Designing a minibinder against MoaC

A phenylalanine projecting from a helix is the landmark of this site on cyclic pyranopterin monophosphate synthase MoaC, from an Elusimicrobiota bacterium. Beside that helix lie an open strand edge and lysine-rich loops. Every structure and outcome here is a computed prediction, and none has been measured.

Target sequence: MIDISKKKITKRRAVAEGIIILTPQIINDIKNKKVPKGDVLSFAESAALLAVKNTPNVLPHCHPVKITKAKLNFEIKNDSIKVSCEVEGFDRTGFEMEALYGVAVSLLTIYDMCKVYKKEIKISQIYLKEKSK

Starting 92-residue binder: QPYRRTFEYDNPDGNDALFFIKVLQLYAKAIYEYFEKKLAKGGMKGPDEIKRRIEEILAELDAKAKSAELSDAELQDILRRGREILRMLDEN

Predicted complex (target, then binder):
């Protein structure tokens, strides 16, 4: 854990993104809510938000932060989904790890719910898109 | 153009209890939608008991939202009950 006792509390924002590669069949079933275990995006949303708040309990060098906004965006293409996680709040440290972890867990949730199709599924990217203080 | 779905949560005071309550409400609603899908296919074992458990969680969360209070023990209890319901639905 980095010592932040001398840093000021400021408004901070981070956006992370990630991409999961699927098949057109799986994409169609997600859009039409035909996936056997339920609505993939609803479960991915709740899992991601829980992960955002649970980040300091999982990542050893993170500490609890005050979050005032969280936003999930799913952009669905023919054979992929791009997940975006925006986290905003007031604290002495940034929210980049919360945003990244939220994306990671949402992608894992999509993976887990779609593995029943027995197709190759790949999480291809997870990255920090932007941060500001 | 790609299909988009957006969820936005806004909590200007940074209240952790309200954050978790909202997350649990989203979680419970996702479980309820899964239940309804399974129920519509027919042949579900114990649909009244499953529905009762989901509705209890939703009612508790509605009450917690009004009080703006949620202990860690209450959070973990709701998550545990949600996992039990999901297991029951998955086995159907």
């Amino acid at each position: 854990m980095i010592d932040i006792s001398k840093k000021k509390i400021t408004k901070r924002r981070a956006v992370a993104e990630g991409i999961i590669i699927l098949t057109p069949q799986i994409i169609n079933d997600i859009k039409n809510k035909k996936v056997p275990k339920g609505d993939v995006l609803s479960f991915a949303e709740s899992a991601a938000l829980l992960a955002v708040k649970n980040t300091p309990n999982v990542l050893p060098h993170c500490h609890p932060v005050k979050i005032t906004k969280a936003k999930l965006n799913f952009e669905i293409k023919n054979d992929s989904i791009k997940v975006s996680c925006e986290v905003e709040g007031f604290d002495r440290t940034g929210f980049e790890m919360e945003a990244l972890y939220g994306v990671a867990v949402s992608l894992l949730t999509i993976y887990d719910m779609c593995k029943v199709y027995k197709k190759e599924i790949k999480i291809s990217q997870i990255y920090l898109k932007e941060k500001s203080k | 153009q790609p299909y988009r779905r957006t969820f936005e949560y806004d909590n200007p005071d940074g209240n952790d209890a309200l954050f978790f309550i909202k997350v649990l409400q989203l979680y419970a609603k996702a479980i309820y939608e899964y239940f309804e899908k399974k129920l519509a296919k027919g042949g579900m074992k114990g649909p009244d008991e499953i529905k009762r458990r989901i509705e209890e969680i939703l009612a508790e969360l509605d009450a917690k939202a009004k009080s703006a209070e949620l202990s860690d023990a209450e959070l973990q209890d709701i998550l545990r009950r949600g996992r039990e319901i999901l297991r029951m639905l998955d086995e159907n």

The binder's first strand pairs with the target strand running from T68 to I76. Its first helix lies along the target helix, where binder residues A30 and I31, with L86 from the third helix, gather around the landmark F43. Each trial mutates the parent sequence, meaning the best binder so far, and is compared with it.

Trial 1. Mutating F to V at position 7, in the binder's strand, leaves predicted affinity about the same. Valine gives up the ring's contact with target L49 but still touches E45 and keeps the backbone pairing with L72. Its liking for strands may offset its smaller size. The parent sequence is unchanged.

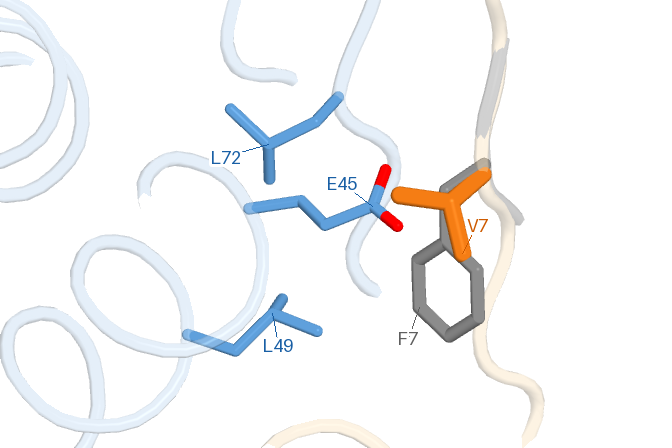
F to V at position 7 near target E45, L49 and L72, with the old side chain gray, the new one orange and target residues blue. The close-ups each come from a single predicted structure, whose polar contacts are dashed; a bond that most other predictions lack is treated as absent in the text.

Trial 2. With F to Y at position 19, in the first helix, predicted affinity is higher. Phenylalanine rests against target L49, K53 and A70. Tyrosine lets go of A70, keeps the others and forms a hydrogen bond to the backbone of L49. The added hydroxyl probably helps by anchoring the ring. This variant becomes the parent sequence.

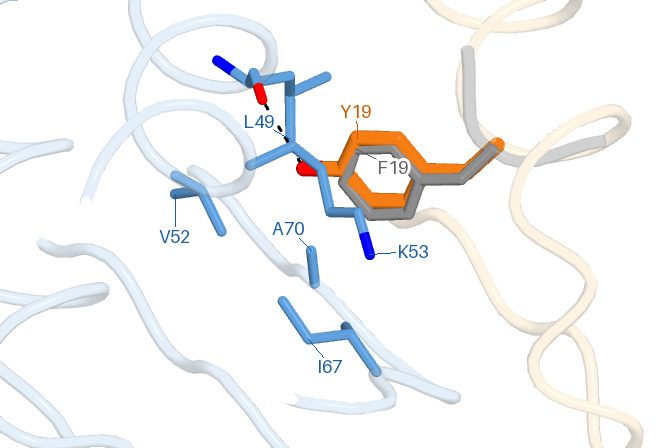
F to Y at position 19, with target L49, V52, K53, I67 and A70.

Trial 3. Combining R to D at position 5, in the strand, with G to Q at position 14, in a loop, gives far lower predicted affinity. The variant cannot be placed reliably on the target. In the parent sequence, R5 forms salt bridges with target D39 and E45 and a hydrogen bond with S42, while G14 only grazes K66 to T68. Aspartate would plausibly be repelled by those acids, although the mutations cannot be judged separately. Both are dropped.

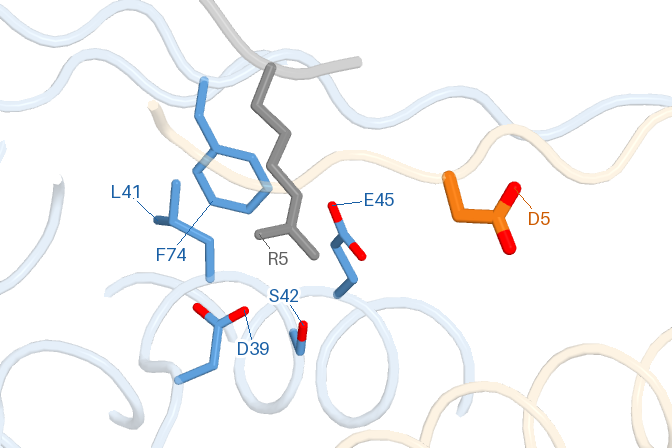
R to D at position 5, overlaid on the parent's pose, with target D39, L41, S42, E45 and F74.

Trial 4. Predicted affinity is higher for E to Q at position 8, in the strand. Glutamate makes a salt bridge with target K69 and touches K71, whereas neutral glutamine lies against both lysines. The contacts do not explain why giving up the charge helps, though exposed salt bridges often contribute little because water competes for them. Q8 joins Y19 in the parent sequence.

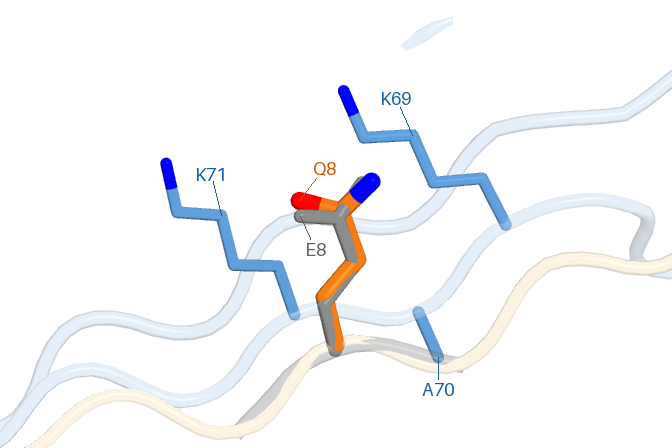
E to Q at position 8, with target K69, A70 and K71.

Trial 5. Changing E to D at position 33, in the first helix, makes no real difference to predicted affinity. The shorter acid loses a salt bridge to target K33 and remains near the like-charged D39. That bridge therefore appears to be worth little. The parent sequence keeps E33.

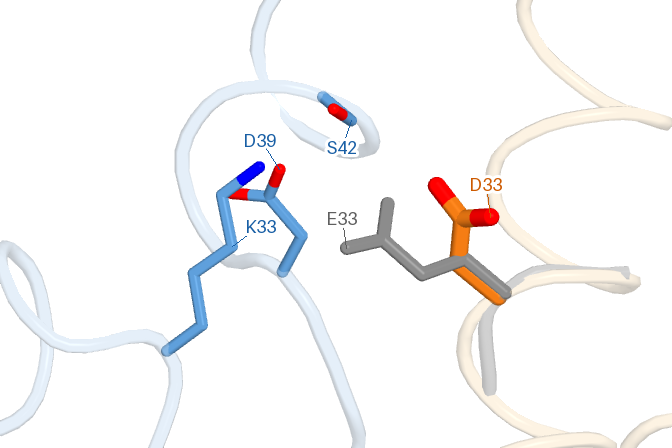
E to D at position 33, with target K33, D39 and S42.

Trial 6. R to I at position 5 sends predicted affinity far lower. Isoleucine preserves the contact with target L41 and the backbone pairing with F74, but cannot make arginine's bonds to D39, E45 and S42. A hydrocarbon side chain apparently leaves this acidic patch unsatisfied. R5 stays.

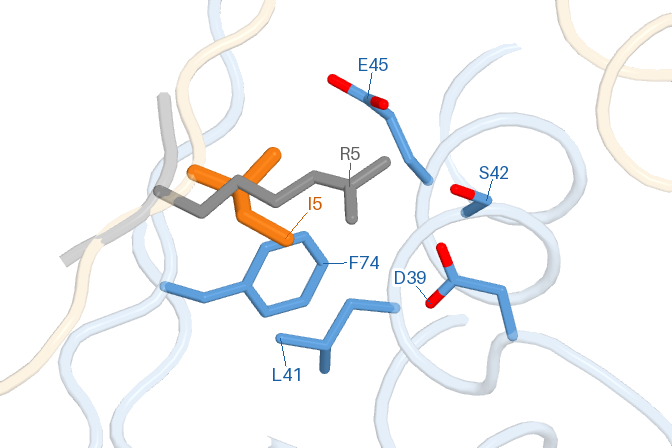
R to I at position 5, with target D39, L41, S42, E45 and F74.

Trial 7. For R to Y at position 5, predicted affinity is much lower. Tyrosine leans on target L41, E45 and F74 and hydrogen-bonds to E45, but the salt bridges and the bond to S42 disappear. Bulk and a neutral hydroxyl seem a poor substitute for arginine's charged tip. The mutation is discarded.

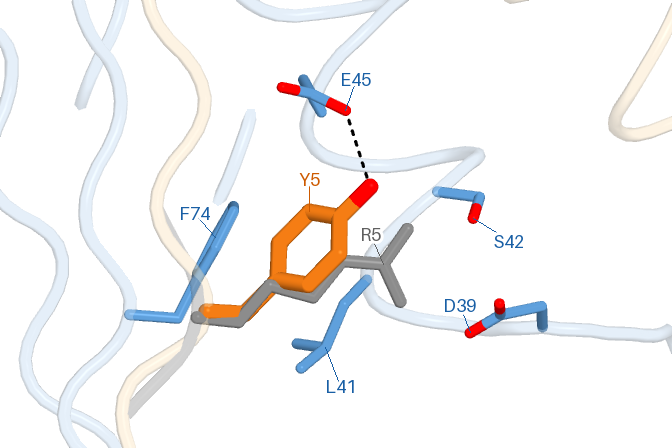
R to Y at position 5, with target D39, L41, S42, E45 and F74.

Trial 8. After R to Y at position 4, in the strand, predicted affinity is essentially unchanged. Arginine's salt bridge to target E75 becomes a hydrogen bond, and the side chain still lies against E75. Neighboring strand residues point in opposite directions, and this one seems less dependent on charge than position 5. The parent sequence retains R4.

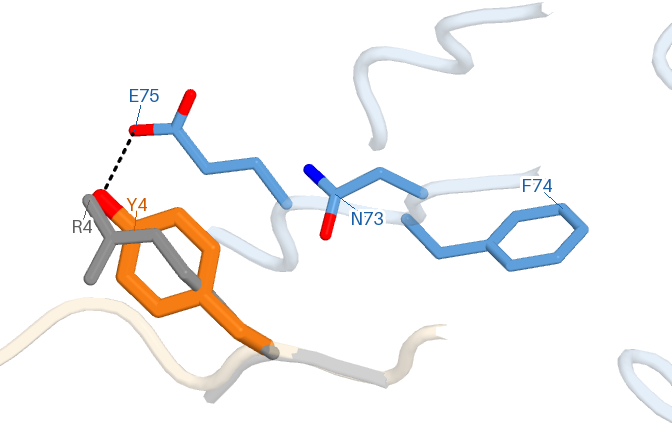
R to Y at position 4, with target N73, F74 and E75.

Trial 9. A mutation of L to F at position 26, in the first helix, yields far lower predicted affinity. Leucine only brushes target S46 and L49, and with phenylalanine no dependable binding arrangement emerges. The rigid ring may crowd the helices or disturb the binder's fold, so a light contact need not mean spare room. L26 is kept.

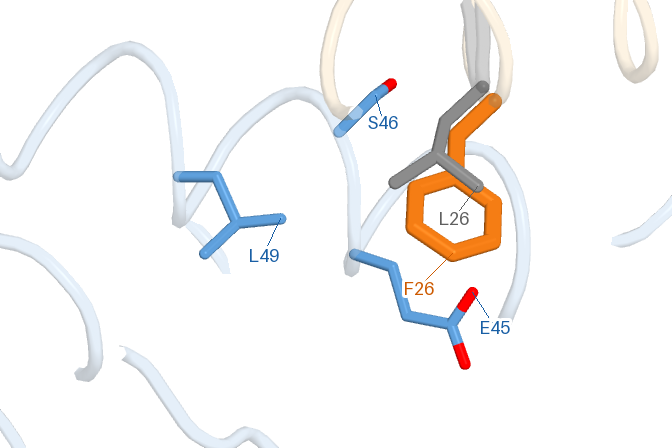
L to F at position 26, overlaid on the parent's pose, with target E45, S46 and L49.

Trial 10. Together, R to K at position 5 and D to N at position 16, in the first helix, make predicted affinity much lower. Lysine touches target L41 and F74 but, despite its charge, misses D39, E45 and S42. Asparagine replaces a salt bridge to target K53 with a hydrogen bond. Arginine's broad guanidinium group may be needed to span the acidic patch, but either mutation could be responsible. Neither is retained.

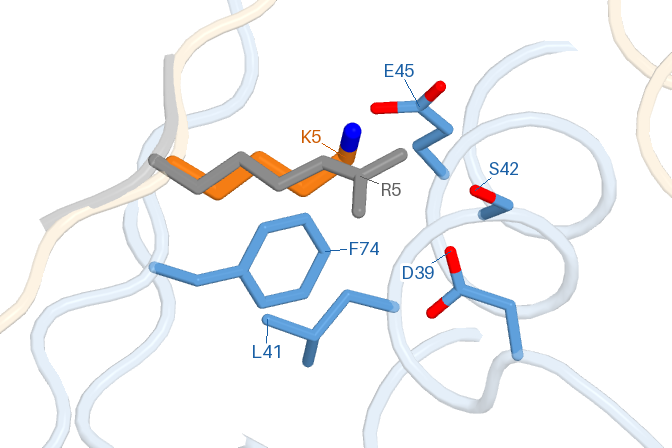
R to K at position 5, with target D39, L41, S42, E45 and F74.

Trial 11. Predicted affinity is far lower with Q to Y at position 8 plus P to H at position 12, in a loop. Tyrosine keeps target K69 but loses K71, and histidine gives up proline's faint contact with T68. These small differences hardly explain so large a drop, though removing proline might loosen the loop. The parent sequence stands.

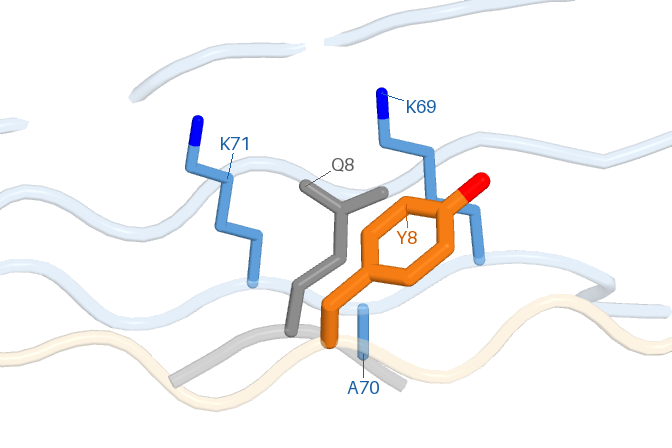
Q to Y at position 8, with target K69, A70 and K71.

Trial 12. Replacing Y with M at position 34, in the first helix, leaves predicted affinity much lower. Both side chains rest against target K37 and G38, so the contacts offer no clear reason. The binder's E33 loses its salt bridge, but trial 5 tolerates that. Perhaps a flat ring fits this loop better than a flexible chain. Y34 remains.

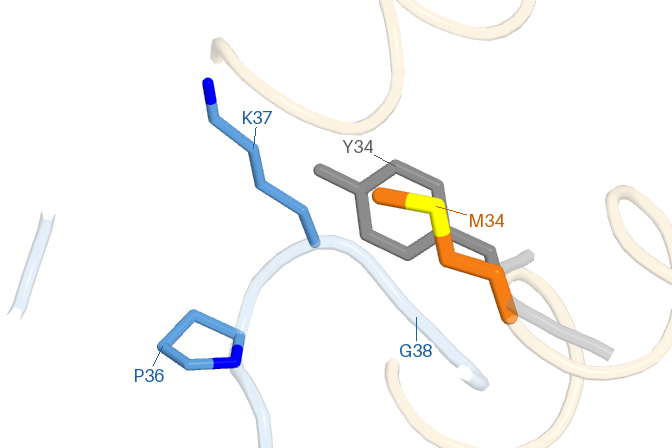
Y to M at position 34, with target P36, K37 and G38.

Trial 13. Pairing T to A at position 6, in the strand, with K to R at position 37, in the first helix, results in far lower predicted affinity. Alanine still touches target N73 but loses threonine's hydrogen bond to it and the contact with K71. Arginine keeps lysine's bonds to the backbone of target K33 and V35, adds one to G38, and leaves P36. Losing a strand-favoring threonine could be the cost, but neither mutation is tested alone. Both are set aside.

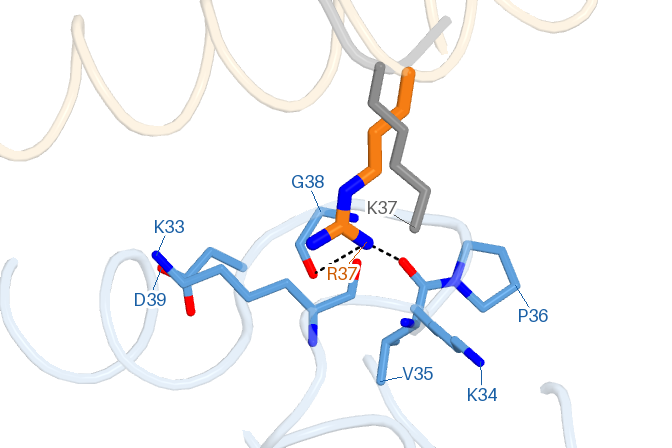
K to R at position 37, with target K33, K34, V35, P36, G38 and D39.

Trial 14. Y to L at position 19 brings a steep fall in predicted affinity. Leucine still reaches target K53 but loses both the contact with L49 and the hydrogen bond to its backbone. Taken with trial 2, this suggests that the ring and the hydroxyl each contribute. Y19 is retained.

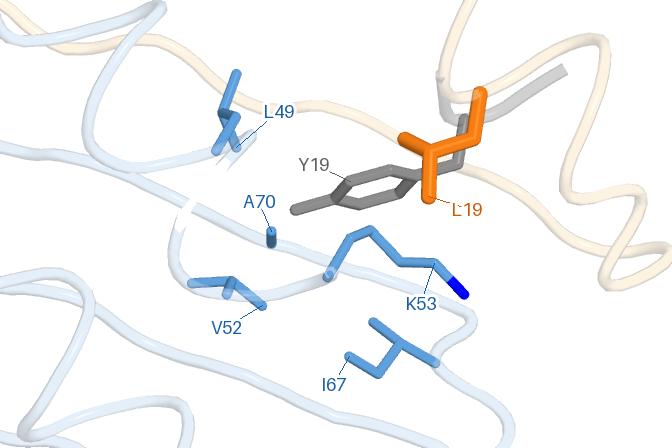
Y to L at position 19, with target L49, V52, K53, I67 and A70.

Trial 15. Predicted affinity holds about level with Y to M at position 3, in the strand. Methionine touches target K31 and I76 as tyrosine does, and the backbone pairing with I76 survives. A long nonpolar side chain seems sufficient here. The parent sequence keeps Y3.

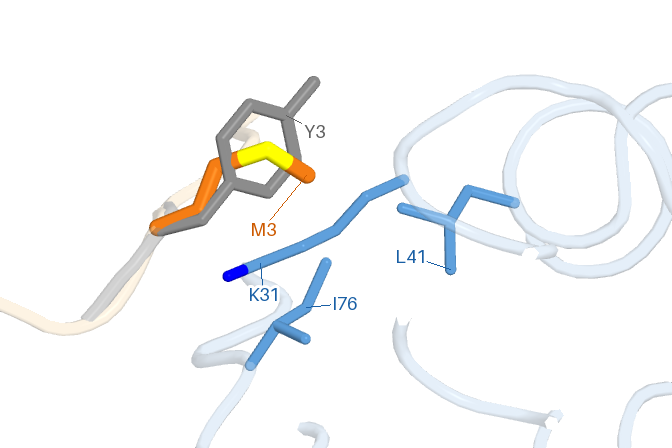
Y to M at position 3, with target K31, L41 and I76.

Trial 16. With F to V at position 20, in the first helix, predicted affinity is far lower. Phenylalanine covers target L50 and K53, which valine scarcely reaches. Lost nonpolar burial is the likely cause, and valine also suits a helix less well than the strand of trial 1. F20 stays.

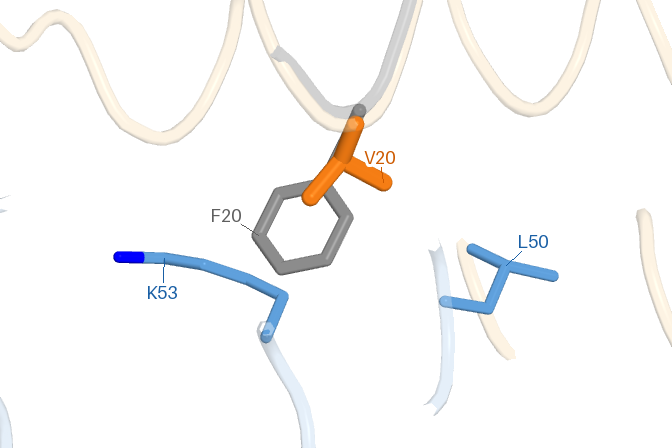
F to V at position 20, with target L50 and K53.

Trial 17. Y to F at position 19, along with V to E at position 23 in the same helix, gives lower predicted affinity. Phenylalanine touches target L49, V52, K53 and I67 but lacks the backbone hydrogen bond. Glutamate adds a contact with S46 while bringing a charge beside L49 and L50. Undoing the gain of trial 2 might account for the drop, so glutamate's own effect is uncertain. The variant is not carried forward.

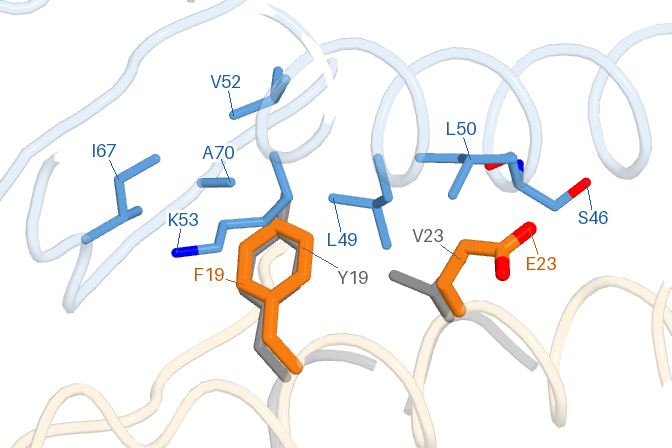
Y to F at position 19 and V to E at position 23, with target S46, L49, L50, V52, K53, I67 and A70.

Trial 18. For V to A at position 23 together with K to Q at position 37, predicted affinity is higher. Alanine keeps valine's contacts with target L49 and L50. Glutamine keeps the bond to the V35 backbone but releases K33 and P36. Elsewhere, binder Y19 gains contact with target V52, L26 with S46, and R5 with F74. Alanine may let the helix settle closer, and glutamine removes a positive charge beside a lysine-rich loop, but the credit cannot be divided. Both mutations enter the parent sequence.

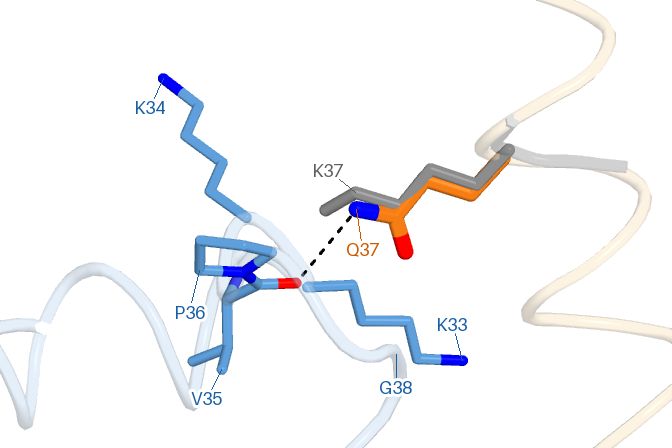
K to Q at position 37, with target K33, K34, V35, P36 and G38.

This last variant is the best overall. It carries Q8, Y19, A23 and Q37, its interface is modelled with confidence, and its predicted affinity is far higher than that of the starting binder.

Final sequence: QPYRRTFQYDNPDGNDALYFIKALQLYAKAIYEYFEQKLAKGGMKGPDEIKRRIEEILAELDAKAKSAELSDAELQDILRRGREILRMLDEN

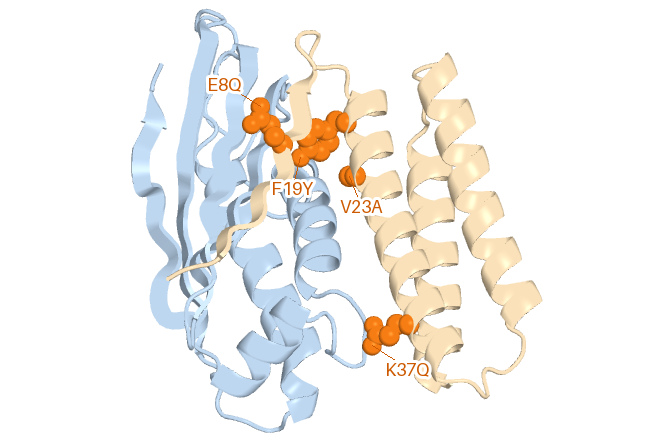
The final complex, with the target pale blue, the binder pale orange and side chains that differ from the start as orange spheres.

The predictions favor a binder that pairs a strand with the target's edge and lays a helix across F43, L49, L50 and K53. They favor arginine at position 5 to engage target D39, E45 and S42, tyrosine at 19 to reach the L49 backbone, phenylalanine at 20 against K53, and tyrosine at 34 against K37 and G38. Glutamine is preferred to glutamate at 8, and alanine at 23 with glutamine at 37 is favored as a pair. Positions 3, 4, 7 and 33 tolerate the substitutions tried, while the nonpolar residues around target F43 persist but are untested. The changes to avoid, by these predictions, are replacing R5, putting smaller nonaromatic side chains at 19, 20 or 34, and enlarging L26 to phenylalanine.